The surface that the binder covered lay on a response regulator from Panacibacter, a member of a family of bacterial signalling proteins switched by phosphorylation of an aspartate. It combined an exposed helical stretch, rich in nonpolar side chains, with neighbouring loops that carried acidic residues and prolines. The binder was a 77-residue minibinder built from helices and connecting loops.

Target sequence: MSTNSRQVRSCLIDDDFIHQFGMKRMIQRYQPSEGVIEFSNGLDAINFFKTPHSDSEIPELIFLDINMPVMNGWEFMDEFVKIRSTIQKKIDIYILSSSTDSQDIQKAKSNPEITDYIVKPLTPDLLKNIFLSEKEKEQIH
Starting binder sequence: SVLEKIKDLSQEEWELLLMFLEYARRYLKGMGLTTEEQINYFVKMMKAGKAKPSSKTKLPKISKEEFIRRVKEMLAQ

A model of the two together, with the target as the first chain:
């Protein structure tokens, strides 16, 4: 019996088009029929989440860069926490950053809305593991 | 040819193209996209105004002639 694995919709928030290309290619390998929602700054991203959407339009995964123009990743998280209760869907947020600064890592760990902090680059194997973990979470309850 | 699509790139655009191609080769090997397809994607993103250095981008410091030589080598592979 072939199982049709549950699809996990992803959102990329990063001003680096090279990283977005790489992430999109890796995601499409594991989820070829799913679109990927892309934003180049935190402001456009938060405005998307503030607008009403159907459950199927809301991503289960957010990959969030910290250093972006207009609204950075920490500022995005501040705004997201304010509206999180209006969103009925479980959303896991992974910080992607080039920084190994322990204060950045600790800041991420102190926010319960942040699932993990990943130092760039995100490898295909790590992305595969994140998707496997997300699919398992969707099935547990 | 794909070289005709990129012949008039600025120095900064050539630097960004090379960085893009090197990233794709290093981290995306086995993802099924040829160098030609990667360049076509880059041109598409440039036309859409999306192929820009990020706030974090450090472009390589090599001559435009060297960029062109490296891209031609990648296309021959």
């Amino acid at each position: 019996m072939s199982t049709n694995s549950r699809q996990v919709r992803s959102c990329l928030i990063d001003d680096d088009f090279i990283h977005q290309f790489g992430m999109k290619r890796m995601i499409q390998r594991y989820q070829p029929s799913e679109g990927v929602i892309e934003f180049s700054n935190g402001l456009d991203a938060i405005n998307f989440f503030k607008t009403p959407h159907s459950d199927s339009e809301i991503p289960e995964l957010i990959f969030l860069d910290i250093n972006m123009p207009v609204m950075n990743g920490w500022e995005f998280m501040d705004e997201f926490v304010k509206i999180r209760s209006t969103i009925q869907k479980k959303i896991d947020i992974y910080i992607l950053s080039s920084s190994t600064d322990s204060q950045d890592i600790q800041k991420a760990k102190s926010n319960p809305e942040i699932t993990d902090y990943i130092v760039k680059p995100l490898t295909p194997d790590l992305l595969k593991n994140i998707f496997l973990s997300e699919k398992e979470k969707e099935q547990i309850h | 040819s794909v070289l005709e699509k990129i012949k008039d790139l600025s120095q900064e655009e050539w630097e960004l193209l090379l960085m893009f191609l090197e990233y794709a080769r290093r981290y995306l090997k086995g993802m099924g996209l040829t160098t030609e397809e990667q360049i076509n994607y880059f041109v598409k993103m440039m036309k859409a105004g999306k192929a820009k250095p990020s706030s974090k981008t450090k472009l390589p410091k090599i001559s435009k002639e060297e960029f062109i030589r490296r891209v031609k080598e990648m296309l021959a592979q």

On the target, F17, I18, F21, G22, R25, M26 and R29 lay on helices, with P124 at the start of another. D15, D16, N67, M68, P69 and P121 lay in loops. In the starting design, helix 2 of the binder set M19, F20 and Y23 against I18, with F20 also reaching F17 and F21, while Y27 met P121. The following loop placed L28, M31 and L33 around F21, R25 and M26. Helix 3 brought Y41 to F21 and F42 to F17. In the loop after it, A51 sat on F17, S54 and S55 approached the acidic residues, and K56 formed salt bridges with D15 and D65.

Every structure here was predicted, and every change in binding was a model's score of a predicted interface, not a measurement. Each mutant was built from the incumbent, the best design so far, and replaced it only if predicted to bind better.

Mutant 1: F20S, Y41L and K56L

Where F20S, Y41L and K56L were made together, the binder's predicted affinity fell sharply, and the incumbent stayed. F20 had packed against the target's F17, I18 and F21, Y41 against F21, and K56 had paired with D15 and D65 while also bonding to the backbone of N67. The mutant gave no reliable binding pose, so its new contacts could not be read. The likely reason is that serine is too small and polar to replace an aromatic ring on a nonpolar patch, though the lost lysine charge may have mattered as much.

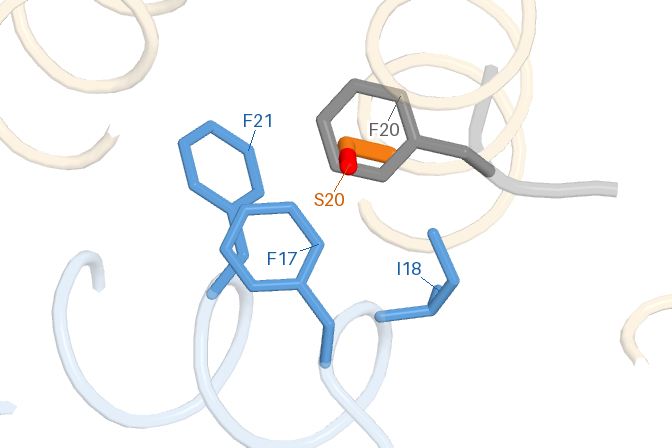
Close-up of F20S, with the old side chain in gray, the new one in orange and the target's F17, I18 and F21 in blue. Throughout, dashed lines are the polar contacts of just the one model drawn; the text follows the consensus of the predictions, so the two can differ.

Mutant 2: L28A

In the L28A mutant, predicted recognition of the target was essentially intact, but the change was not carried forward. L28, in the loop after helix 2, had rested on the target's F21, G22 and R25. The smaller alanine kept no lasting contact with the target. Nearby, the binder's Y27 picked up M26 while M31 let go of it. That exchange may have offset part of the loss, but the contacts do not fully explain why so little changed.

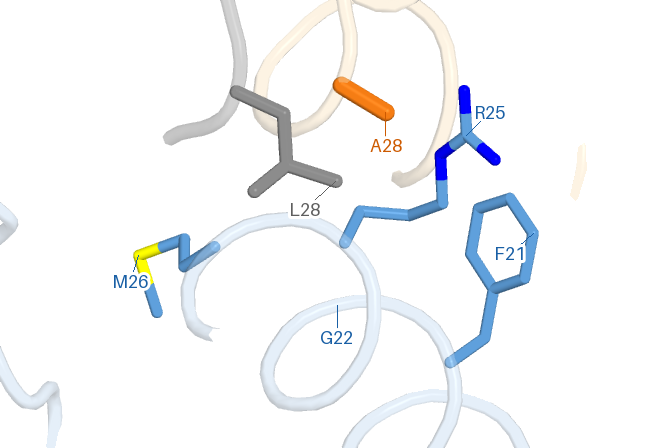
Close-up of L28A beside the target's F21, G22, R25 and M26.

Mutant 3: T57Q

T57Q was worth a look, because it was predicted to improve binding to the target, and it became the new incumbent. T57, in the loop after helix 3, had made no lasting contact. Q57 formed a hydrogen bond to the target's D16. The longer, polar side chain probably suited this acidic edge of the surface better than the short threonine.

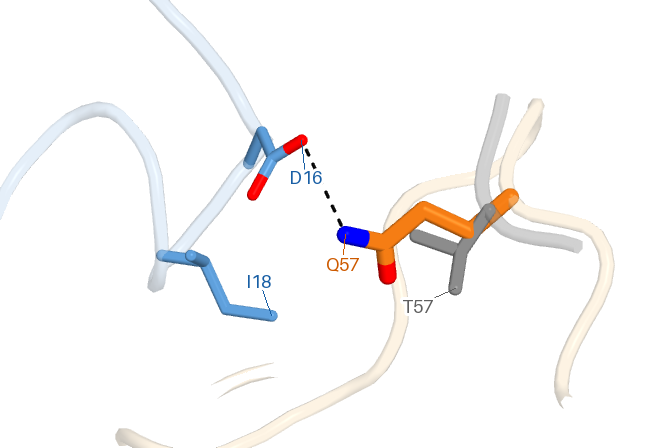
Close-up of T57Q near the target's D16 and I18.

Mutant 4: Y27F, L28M and L33W

The mutant carrying Y27F, L28M and L33W was predicted to bind the target worse, so the T57Q design remained the incumbent. F27 stayed on the target's P121, as Y27 had. W33 kept R25 and added F21. M28, however, met G22 and R25, where L28 had met F21, G22 and M26. The lost nonpolar contacts at position 28 may have contributed, but the three changes were not separated, and most of the contacts survived.

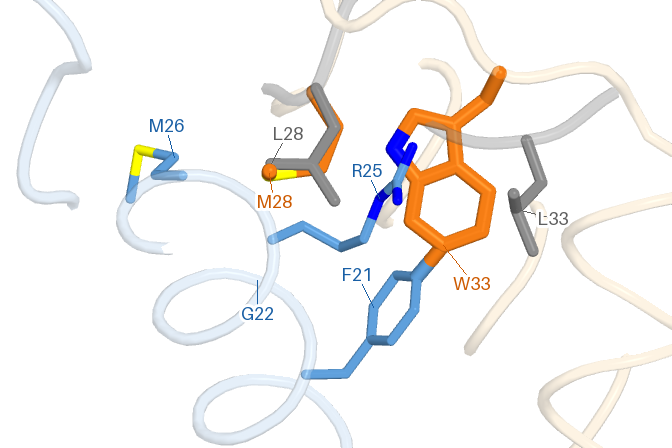
Close-up of L28M and L33W around the target's F21, G22, R25 and M26.

Mutant 5: F20V, F42L and S55K

The F20V, F42L and S55K mutant of the binder was predicted to lose a great deal of affinity, and the incumbent was kept. Before the changes, F20 covered the target's F17, I18 and F21, F42 on helix 3 lay on F17, and S55 only brushed D15 and N67. No dependable pose emerged afterwards. Valine and leucine are nonpolar but smaller than phenylalanine and lack its ring, so lost aromatic bulk is a plausible reason. The part played by S55K could not be told apart.

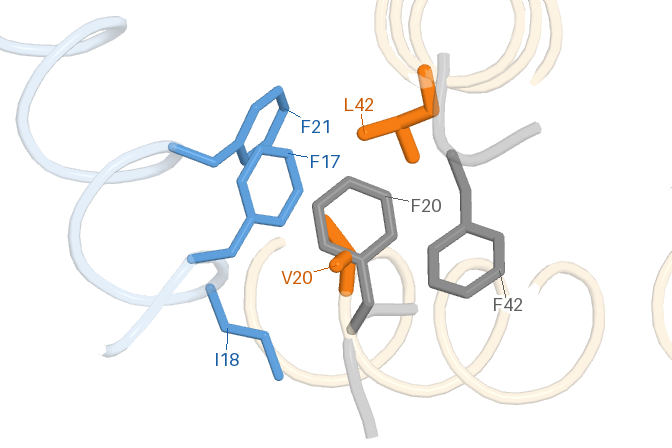
Close-up of F20V and F42L at the target's F17, I18 and F21.

Mutant 6: F20R, Y23E and L28P

Where F20R, Y23E and L28P were combined, predicted affinity dropped steeply, and the incumbent held. F20 had packed on the target's F17, I18 and F21, Y23 on I18, and L28 on F21, G22 and M26. The model could not place the mutant with any certainty. Two charged side chains had been put where aromatic ones had faced a nonpolar surface, which probably disfavoured binding, although L28P was never tested apart from them.

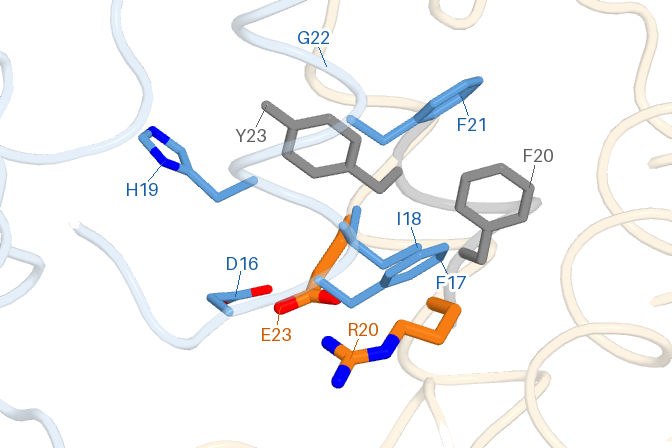
Close-up of F20R and Y23E, with the target's D16, F17, I18, H19, F21 and G22.

Mutant 7: Q38L

In the Q38L mutant, recognition of the target was predicted to be better, and this design became the incumbent. Q38, on helix 3, had made no lasting contact, whereas L38 packed against the target's F21. The backbone hydrogen bond from the binder's M31 to R25 disappeared at the same time. The gain probably reflected a nonpolar side chain meeting an aromatic one, and it evidently outweighed the lost bond in the model.

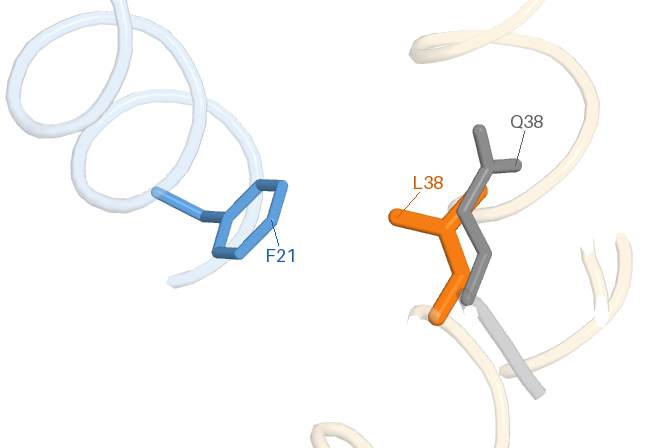
Close-up of Q38L at the target's F21.

Mutant 8: M46R

M46R was worth a look, because it was predicted to leave binding to the target almost unmoved; the incumbent was retained. Neither M46, on helix 3, nor R46 made a lasting contact. The only difference noted was elsewhere, where the binder's K56 came close to the target's K120, two like charges. A position facing away from the target would be expected to tolerate such a change.

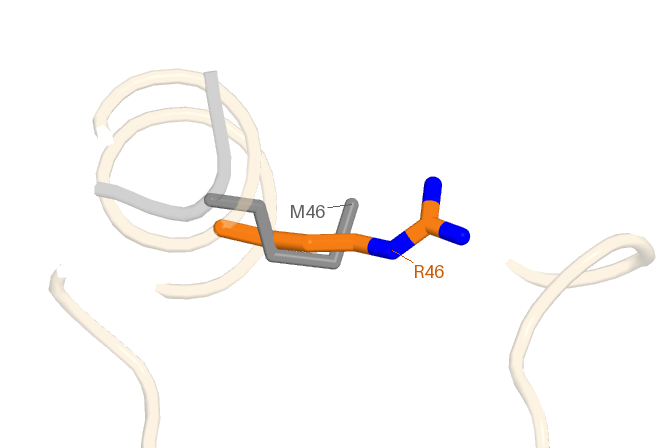
Close-up of M46R, with no target residue close enough to be drawn.

Mutant 9: A51K

The A51K mutant was predicted to bind the target far worse, and the incumbent stayed in place. A51, in the loop after helix 3, had packed on the target's F17; K51 held no lasting contact. The damage spread along the loop: S54 left D15 and D16, and K56 left N67. M31 gained R25, which was little compensation. Lysine was probably too long and too polar for a spot that alanine had filled.

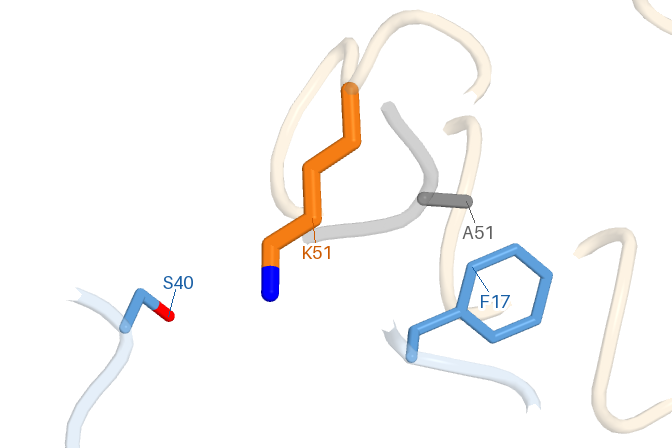
Close-up of A51K near the target's F17 and S40.

Mutant 10: L16W

The L16W mutant of the binder was predicted to lose much of its affinity and was set aside. L16, on helix 2, had packed on the target's F17, while W16 merely grazed I18. Since tryptophan is also largely nonpolar, the likelier problem was its size.

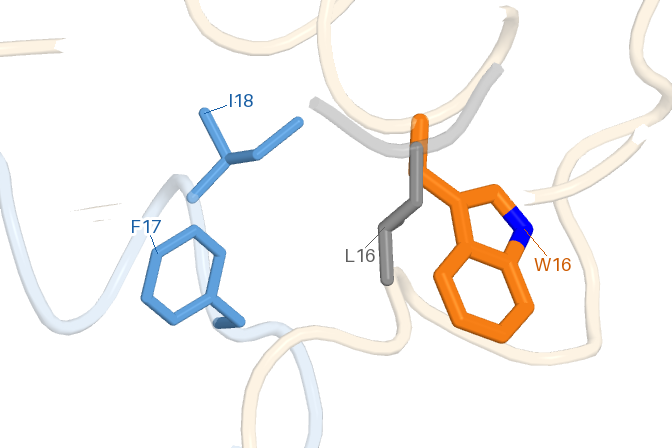
Close-up of L16W beside the target's F17 and I18.

Mutant 11: Y27I, M46R and S55Y

Where Y27I, M46R and S55Y were made together, the binder's predicted affinity climbed, and the mutant became the incumbent. I27 kept the contact with the target's P121, and R46, like M46, touched nothing. Y55 kept the backbone hydrogen bond to D15 that S55 had made, and its larger side chain added N67, M68 and P69. In exchange, K56 lost N67 and Q57 lost its hydrogen bond to D16. M46R alone had been neutral, so the gain probably involved Y27I, S55Y or both; the new contacts point towards the tyrosine without proving it.

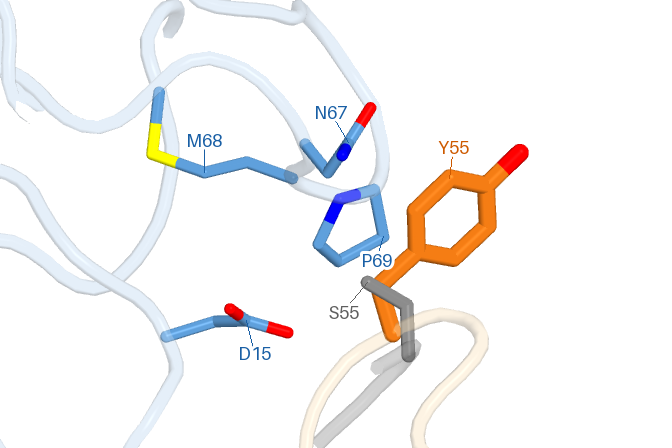
Close-up of S55Y at the target's D15, N67, M68 and P69.

Mutant 12: L33M, F42I and K50L

In the L33M, F42I and K50L mutant, predicted recognition of the target was far poorer, and the incumbent survived. L33 had packed on the target's F21 and F42 on F17, with K50 just reaching F17. The mutant yielded no trustworthy pose. Replacing the F42 ring with a smaller aliphatic side chain may have weakened the hold on F17, but the three changes remained entangled.

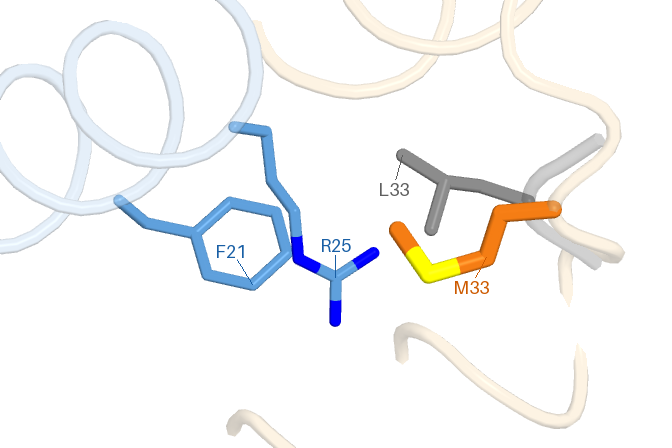
Close-up of L33M near the target's F21 and R25, with the mutant laid onto the earlier design's pose.

Mutant 13: I27E

I27E was worth a look, because it was predicted to impair binding to the target severely, leaving the incumbent unchanged. E27 still touched the target's P121, as I27 had, and L33 gained R25. Yet Y55, in another loop of the binder, lost N67, M68 and P69. A negative charge was probably ill suited to a nonpolar contact with proline, though the contacts do not show why the distant tyrosine let go.

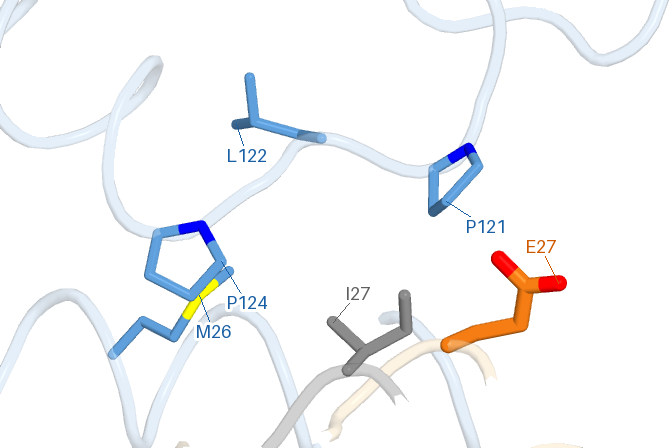
Close-up of I27E by the target's M26, P121, L122 and P124.

Mutant 14: A51Q

The A51Q mutant was predicted to bind the target far worse, and the incumbent was kept. A51 had again been packed on the target's F17, and with glutamine there the model offered no settled pose. Glutamine carries no charge, so charge alone cannot account for the failures at this position; the greater size and polarity shared with lysine are the likelier cause.

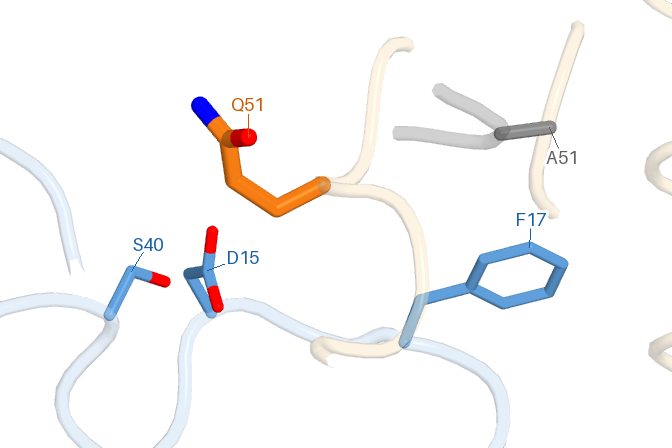
Close-up of A51Q near the target's D15, F17 and S40, with the mutant laid onto the earlier design's pose.

Mutant 15: L28F

The L28F mutant of the binder was predicted to lose affinity heavily, and it was not adopted. F28 kept all the contacts of L28, with F21, G22 and M26 of the target, and added R25. The binder nonetheless shifted in its pose, and M31 lost both M26 and P124. The added bulk probably displaced its surroundings, so more contacts at one residue did not mean a better interface.

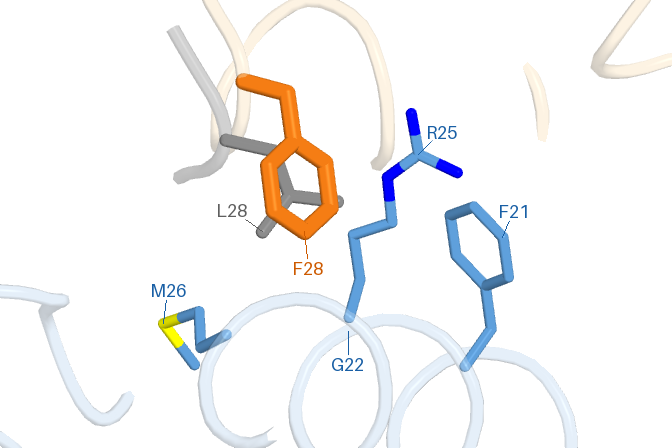
Close-up of L28F among the target's F21, G22, R25 and M26.

Mutant 16: L16E, L33Q and S54N

Where L16E, L33Q and S54N were made together, predicted affinity slipped a long way, and the incumbent remained. L16 had packed on the target's F17, L33 on F21, and S54 on D15 and D16. Afterwards E16 only skimmed I18, Q33 made faint contact with F21 and R25, and N54 had no lasting partner. A51 also left F17, and Y55 lost N67 and its backbone bond to D15. New contacts, including a salt bridge from the binder's E37 to R25, did not make up the difference. Polar side chains in place of two leucines probably suited the nonpolar patch poorly, but the share of each change is unknown.

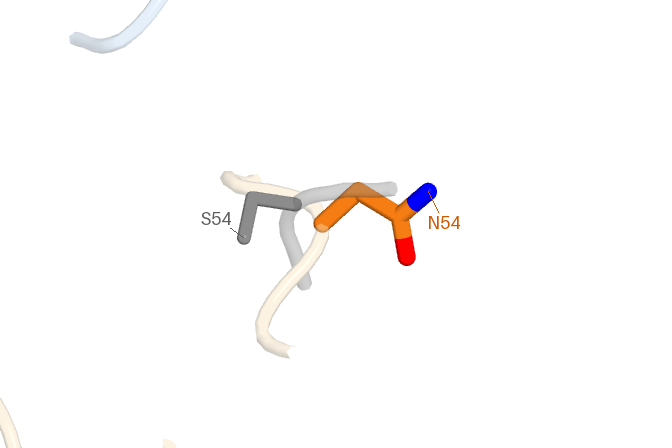
Close-up of S54N, with the old binder laid onto the new pose and no target residue close enough to be drawn.

Mutant 17: F20Q, Y23K and Y41L

In the F20Q, Y23K and Y41L mutant, recognition of the target was predicted to be much poorer, and the incumbent was retained. Q20 kept I18 but lost F21. K23 exchanged I18 and G22 for a salt bridge with D16, and L41 kept F21 while adding F17. The pose moved, L16 lost F17, and L28 lost F21 and M26. The new salt bridge apparently could not repay the lost nonpolar packing, though no single change can be blamed.

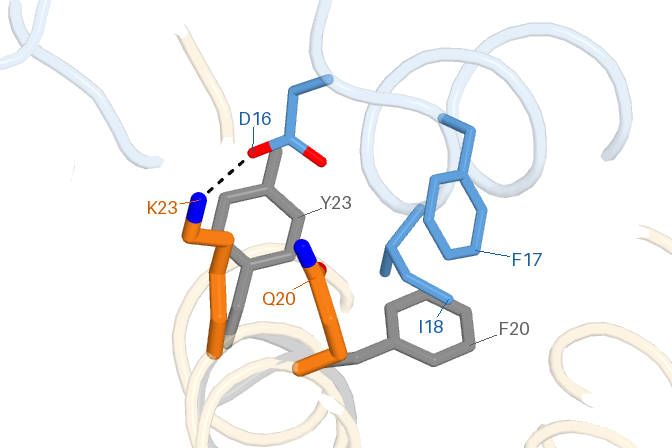
Close-up of F20Q and Y23K at the target's D16, F17 and I18, with the old binder laid onto the new pose.

The final design

The best design overall was mutant 11, which carried Y27I, Q38L, M46R, S55Y and T57Q relative to the start. It was predicted to bind far better than the starting design, with a confidently modelled interface.

Final binder sequence: SVLEKIKDLSQEEWELLLMFLEYARRILKGMGLTTEELINYFVKMRKAGKAKPSYKQKLPKISKEEFIRRVKEMLAQ

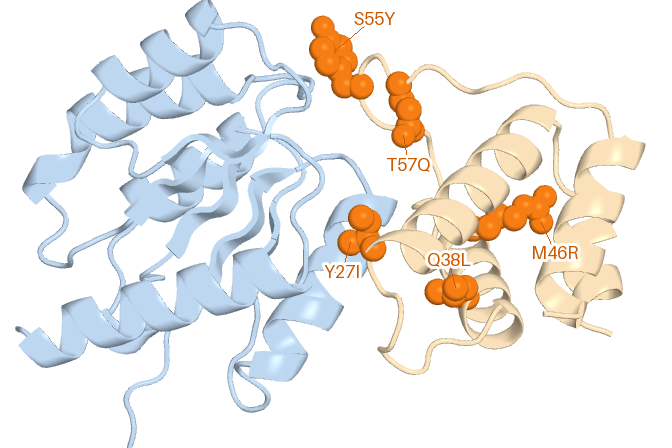
The whole final complex, with the target in pale blue, the binder in pale orange and the side chains that differ from the start as orange spheres.

What this target wants from a binder

The predictions favor a nonpolar core built around the target's F17, I18 and F21. L16, F20, Y23, L38, Y41 and F42 of the binder supplied it. Leucine at 38 helped by itself, and tryptophan at 16 hurt by itself. Every replacement tried at 20, 23, 41 and 42 accompanied a large predicted loss, but always in company, so the case for keeping those aromatics is strong rather than proven.

Fit mattered as much as greasiness. Position 51 favored small alanine against F17, as both lysine and glutamine failed there alone. Position 28 tolerated alanine in an early design, whereas phenylalanine was harmful in a later one. Position 27 favored a nonpolar or aromatic neighbour for P121 and rejected glutamate.

Along the acidic edge, the predictions favor S54 near D15 and D16, and a tyrosine at 55 that can also cover N67, M68 and P69, although S55Y was never tested alone. Glutamine at 57 helped when introduced, even though its bond to D16 was later lost. Position 46 appeared free to vary. What the predictions advise against is putting charged or polar side chains into the nonpolar core, or extra bulk where the fit is already close, in the hope that a new contact will pay for those it displaces.